# Side-chain swaps in a minibinder against a GIY-YIG nuclease family protein

The target is a GIY-YIG nuclease family protein from Candidatus Bathyarchaeota archaeon.

Target sequence: MRGVYVLLIYLSGDIYLNVGALGHLLFRRGFYAYVGSAQNGLEKRLKRHFQGANKKFWHIDYLIGSRAASLVAAFYKDAGKDEECKSAREFAKAGFYVKGFGCSDCGCESHLFLFGDAAIIEDLCLKMGFKRYLAKESPHCDASGA

Starting binder sequence: NQEEEEDEKARKIFSKVMNLILDAASESKDPKIHYKDGISVAKLFIRGAKTPEMKKWLESILKYVESQ

Folding the sequences together gives this model.
Amino acid sequence: MRGVYVLLIYLSGDIYLNVGALGHLLFRRGFYAYVGSAQNGLEKRLKRHFQGANKKFWHIDYLIGSRAASLVAAFYKDAGKDEECKSAREFAKAGFYVKGFGCSDCGCESHLFLFGDAAIIEDLCLKMGFKRYLAKESPHCDASGA
Amino acid sequence: NQEEEEDEKARKIFSKVMNLILDAASESKDPKIHYKDGISVAKLFIRGAKTPEMKKWLESILKYVESQ
């Protein structure tokens, strides 16, 4: 399954992170929307984000890997990669953006946006036709079973 | 009973995020900022709740956080 997705991330305090080639960046406390896409394996990509990656492949992996960060929700829609940047531009109209974040292969100003309220992120997602990601498989049952 | 399974997953995520918020509030000089974050998170999860039991539980937590 292909798709464009939005991660809703909460950051409980201001942190400095070294984000690969972007260098050291300040991330303020608040709610972040990250816009990404998967050409194949959307569900696998979202599960990876919820589990936390051991190796940092994308800028977002550095943020999610922080102890002050928590992935709160995800949203998706069945769309091609072009819709990723279109969605990011809509978030940019409404929120503060982290310049250059997630933009290694596109012309957007950013794919990461800061808001004061999680509801703003969800409302923008729903307005743009995203659906809540509903994970059917939970590792908690398998991990605790013996 | 997919709705109960979805709510159980949401409950685990919510508890983790709320614990992060409450820990941050306990160390903060301005805990009301963090309680405001808690209100936002609780409202988000109420929107997504699939069962009346989950909704009622979340609403009780929202009222607690709003009272802080």

All structures and effects on binding described here come from a structure prediction model, and none is a laboratory measurement.

(1) The first variant combines the binder swaps K12S and D37F. K12, on helix 1, has no steady target contact, whereas D37, on helix 2, hydrogen-bonds to target Y10, lies against Y10 and F31, and forms a salt bridge with R29. The variant ranks far worse than the starting design, which remains the parent (the best design so far). The model cannot place it reliably on the target. Loss of the aspartate's polar bonds is the likelier cause, although the two swaps are not separated.

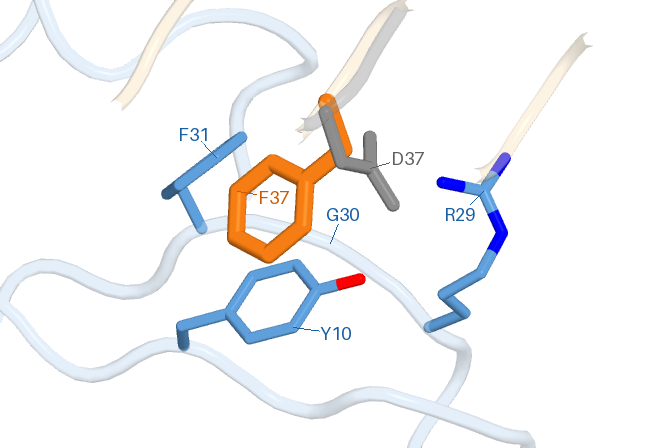
D37F laid onto the parent's pose, with the old side chain in gray, the new one in orange, and target Y10, R29 and F31 in blue. In every panel, a dashed line is a polar contact in that particular model; some don't hold up in repeat predictions, and the text doesn't count them.

(2) L20M replaces a helix 1 leucine that rests against target Y10, S12 and A68. The predicted effect is negative, and the parent is kept. Methionine retains S12 and A68 but trades Y10 for A69 and S70, while binder L44 loses its contact with target A118. The longer, unbranched chain may seat the binder a little differently.

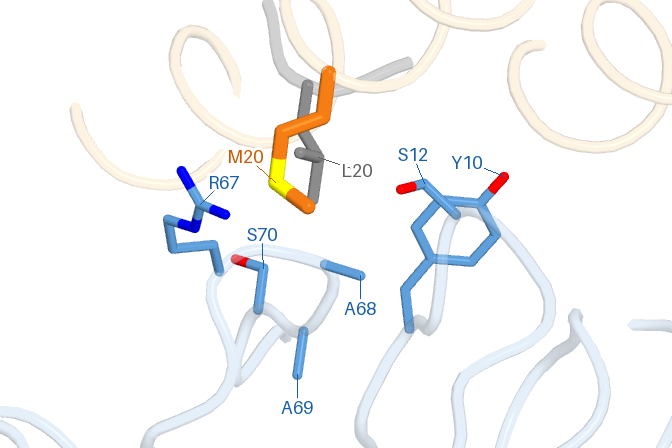
L20M beside target Y10, S12, A68, A69 and S70.

(3) L20I puts an isomer in place of the same leucine, next to target Y10, S12 and A68. This variant underperforms in silico and is dropped. Isoleucine only grazes target S12 and S70, suggesting that a chain branched nearer the backbone fills this site less well.

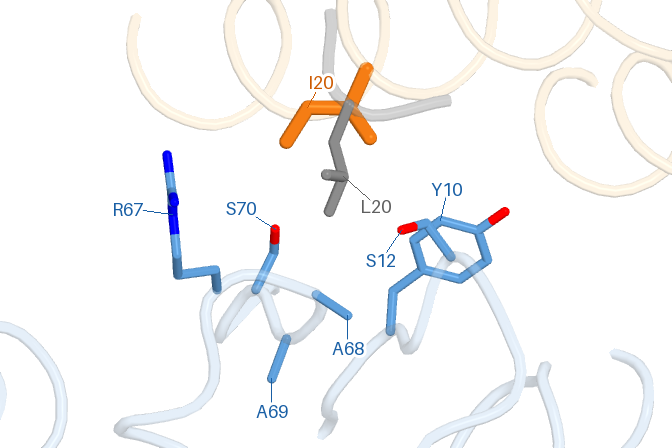
L20I with target Y10, S12, A68 and S70.

(4) V41Y enlarges a helix 2 valine that touches target F31. The result is a far poorer predicted binder, so valine stays. No dependable bound arrangement emerges, probably because the space beside F31 is too small for a tyrosine ring.

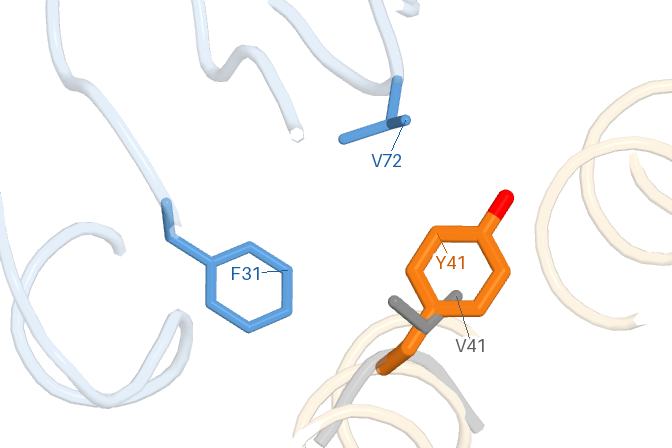
V41Y near target F31 and V72.

(5) L20Q introduces an amide where the binder's leucine meets target Y10, S12 and A68. It ranks worse than the parent and is set aside. Glutamine hydrogen-bonds to target S70, and binder R47 gains packing against target E122, but the leucine's contacts are gone. The new bond apparently does not make up for the lost nonpolar fit.

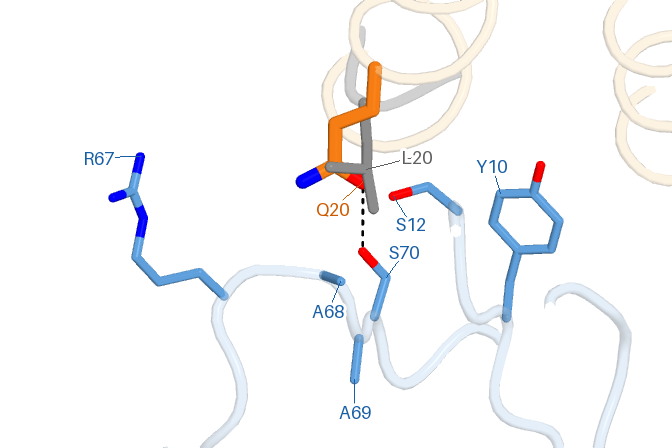
L20Q among target Y10, S12, A68 and S70.

(6) H34L replaces a helix 2 histidine that hydrogen-bonds to the backbone of target S12. The variant is a better predicted binder and becomes the parent. Leucine makes only light contact with target Y10, S12 and R29, and binder L20 no longer rests on Y10. These contacts do not explain the gain, but they suggest that neither the histidine's bond nor the L20 contact with Y10 is essential.

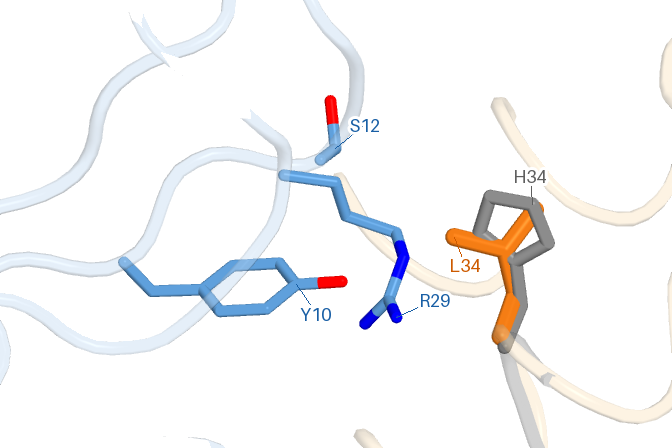
H34L next to target Y10, S12 and R29.

(7) L34A and D37Y are made together on helix 2. L34 brushes target Y10, S12 and R29, while D37 bonds to Y10 and R29 and touches F31. The predicted effect is strongly negative, and neither swap is kept. The binder's position becomes uncertain. Tyrosine cannot reproduce the salt bridge and may crowd the site, though the smaller residue at 34 could also contribute.

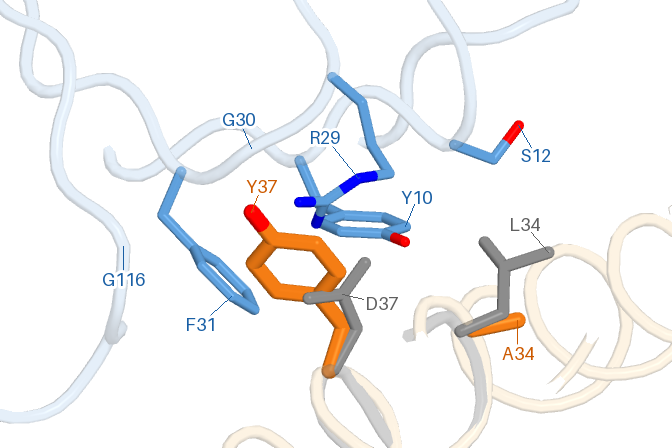
L34A and D37Y overlaid on the parent's pose, with target Y10, S12, R29 and F31.

(8) D37I changes only the binder aspartate that engages target Y10, R29 and F31. The variant ranks far worse and is discarded. The model finds no convincing complex, so replacing D37 is enough on its own to upset the prediction. A carboxylate likely suits this site because it can both accept the tyrosine's hydrogen bond and pair with the arginine, whereas isoleucine can do neither.

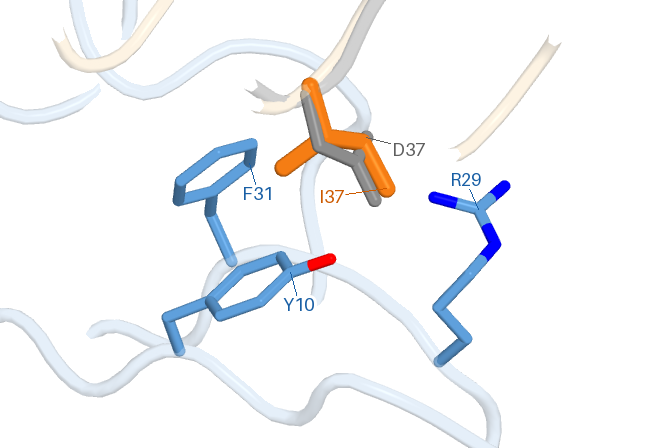
D37I superimposed on the parent's pose, with target Y10, R29 and F31.

(9) L44Q alters a helix 2 leucine that nestles against target L8, A118 and E122 and has a backbone hydrogen bond to R132. It underperforms in silico by a wide margin, leaving the parent unchanged. No trustworthy binding geometry results. Glutamine is similar in size to leucine, so the probable cost is a polar amide in a spot that favors nonpolar packing.

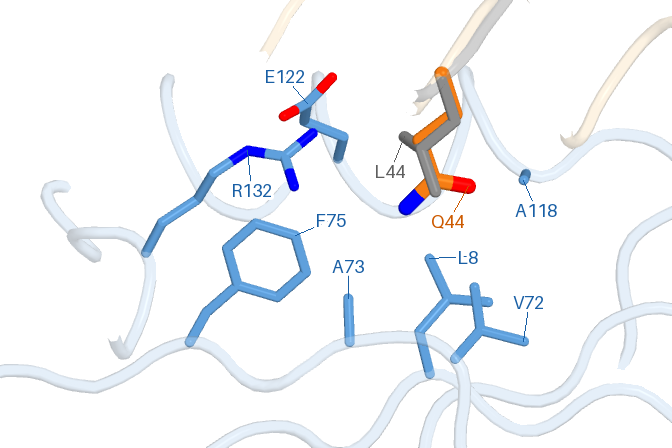
L44Q laid onto the parent's pose, among target L8, A118, E122 and R132.

(10) L44Y is paired with R47Q, one turn further along helix 2. L44 contacts target L8, A118, E122 and R132, and R47 forms salt bridges with target E122 and D123. This is a much poorer predicted binder and is not carried forward. Its placement is unresolved. Excess bulk at 44 and lost charge pairing at 47 are both plausible causes, and the variant cannot distinguish them.

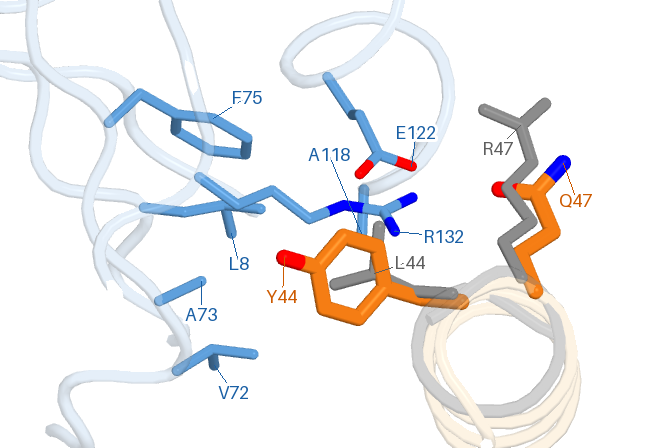
L44Y and R47Q with target L8, A118, E122 and R132.

(11) D37L and L44Q change both the binder aspartate facing target Y10, R29 and F31 and the leucine facing L8, A118 and E122. The pair ranks far below the parent, which is retained. Again the model settles on no reliable complex. L44Q alone is enough for such a result, and leucine at 37 presumably shares the shortcomings of isoleucine.

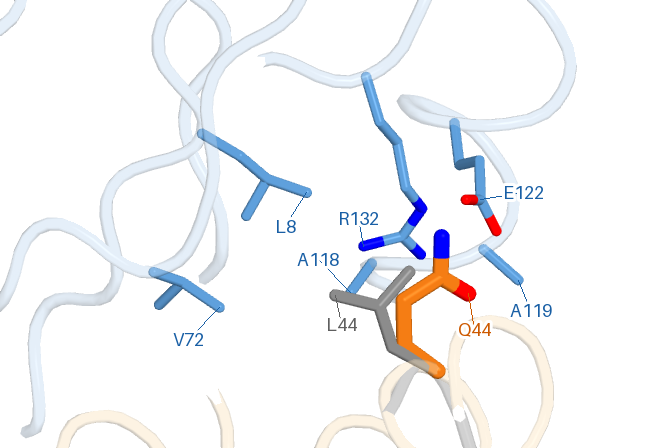
L44Q from the double variant, overlaid on the parent's pose near target L8, A118 and E122.

(12) E27K, on helix 1, and K29S, in the adjoining loop, replace binder residues with no steady target contact. The predicted effect is positive, and both swaps join H34L in the parent. Neither new residue makes a lasting contact, so the interface offers no explanation. An effect on the binder's own helix end or loop is possible, but neither swap can be credited individually.

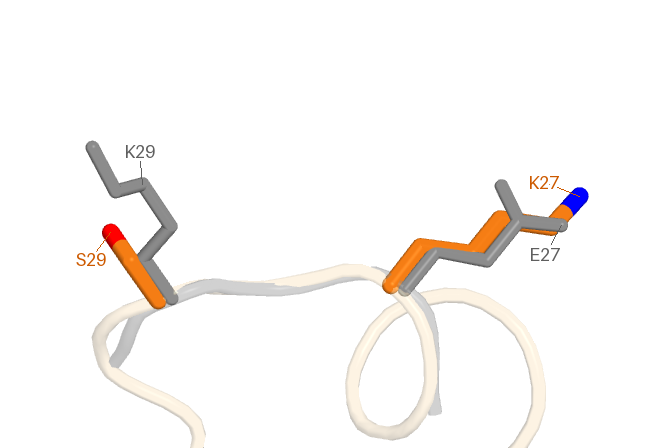
E27K and K29S, with no target residue close enough to be drawn.

(13) V17I adds a carbon to a helix 1 valine that, in the current parent, sits against target V72. The variant is a poorer predicted binder, and valine is retained. Isoleucine touches target S70 as well as V72, and binder L44 picks up a contact with target L8 that this parent lacks, but binder I13 loses V72. The extra bulk may nudge its helical neighbor away from the surface they share.

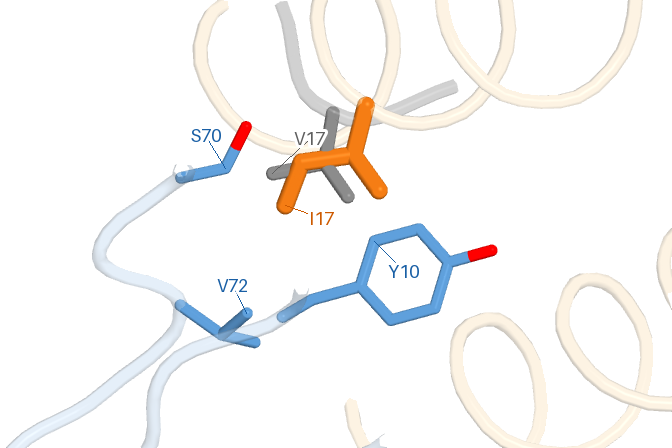
V17I beside target Y10, S70 and V72.

(14) E6T and L44R alter one residue on each helix. In the parent, E6 lies against target L134, and L44 against A118 and E122. The variant greatly underperforms in silico and is dropped. It has no well-defined position on the target. Although E122 is acidic, a long, charged arginine seems a poor substitute for leucine's packing, in line with the other swaps at 44. A contribution from E6T cannot be excluded.

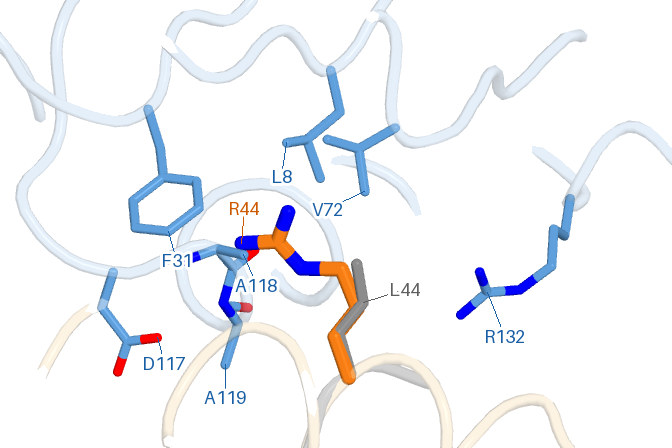
L44R superimposed on the parent's pose, with target L8, F31, A118 and R132.

(15) G48N gives a side chain to a helix 2 glycine that only skims target R132. It outperforms the parent in silico and is carried forward. Asparagine hydrogen-bonds to target E122 and lies against R132. The gain plausibly comes from a small polar group filling unused space beside these charged residues.

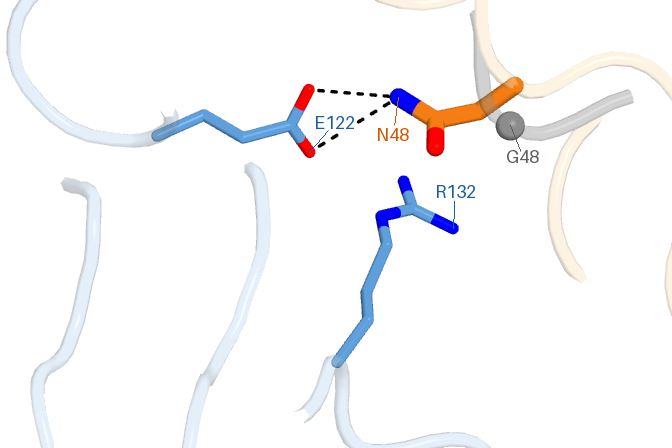
G48N with target E122 and R132.

(16) L34F places an aromatic ring where the binder's leucine now contacts target S12. The predicted effect is about neutral, and the parent keeps leucine. Phenylalanine leans on target R29 instead, apparently exchanging one contact for another of similar value.

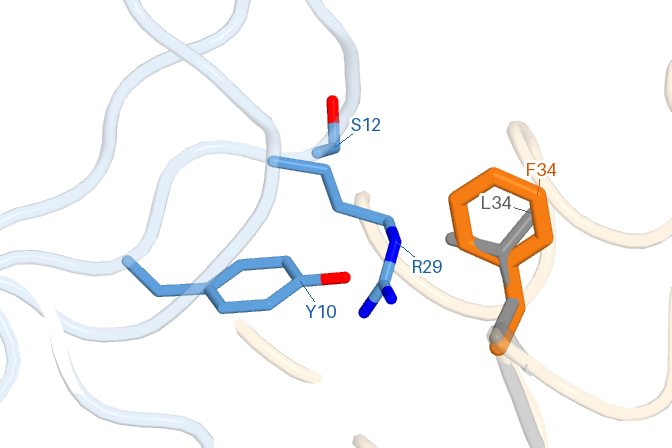
L34F near target Y10, S12 and R29.

(17) I13V shortens a helix 1 isoleucine that touches target F50 and V72. The variant ranks about level with the parent and is not adopted. Valine keeps V72 but no longer reaches F50, which suggests that the F50 contact adds little.

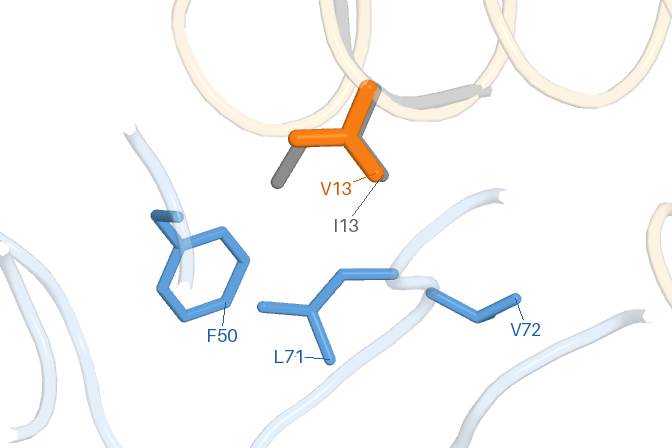
I13V beside target F50, L71 and V72.

The best design overall is variant 15, which carries H34L, E27K, K29S and G48N. It is a far better predicted binder than the starting design, and its interface is modelled with confidence.

Final binder sequence: NQEEEEDEKARKIFSKVMNLILDAASKSSDPKILYKDGISVAKLFIRNAKTPEMKKWLESILKYVESQ

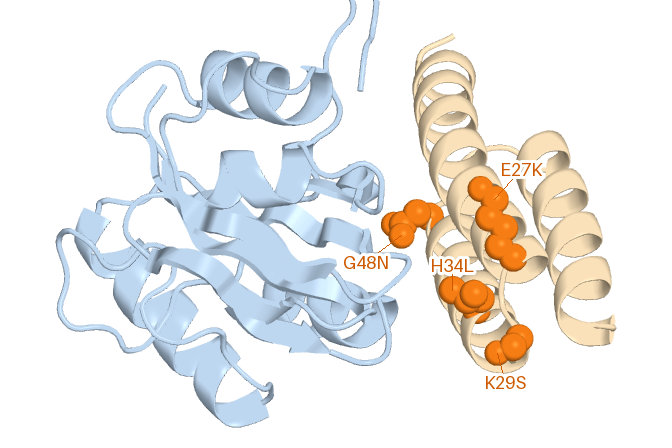
The final complex, with the target in pale blue, the binder in pale orange and the side chains that differ from the start as orange spheres.

Against this target, the predictions favor a helix 2 with aspartate at 37 for target Y10 and R29, a small nonpolar residue at 41 against F31, and leucine at 44 against A118 and E122. Asparagine at 48 extends this face to target E122 and R132, while position 34 accepts leucine or phenylalanine. Binder R47 pairs with target E122 and D123, and binder S40 hydrogen-bonds to target D117 and the A118 backbone, though neither is tested alone.

On helix 1, the predictions favor closely fitted aliphatic side chains: isoleucine or valine at 13 and valine at 17 over target V72, and leucine at 20 beside S12 and A68. Reaching target S70 from 17 or 20 brings no predicted benefit in the variants tried. The changes most strongly disfavored are a nonpolar or aromatic residue at 37, a large ring at 41, and a polar residue at 44, where bulky or charged replacements also appear unsuitable.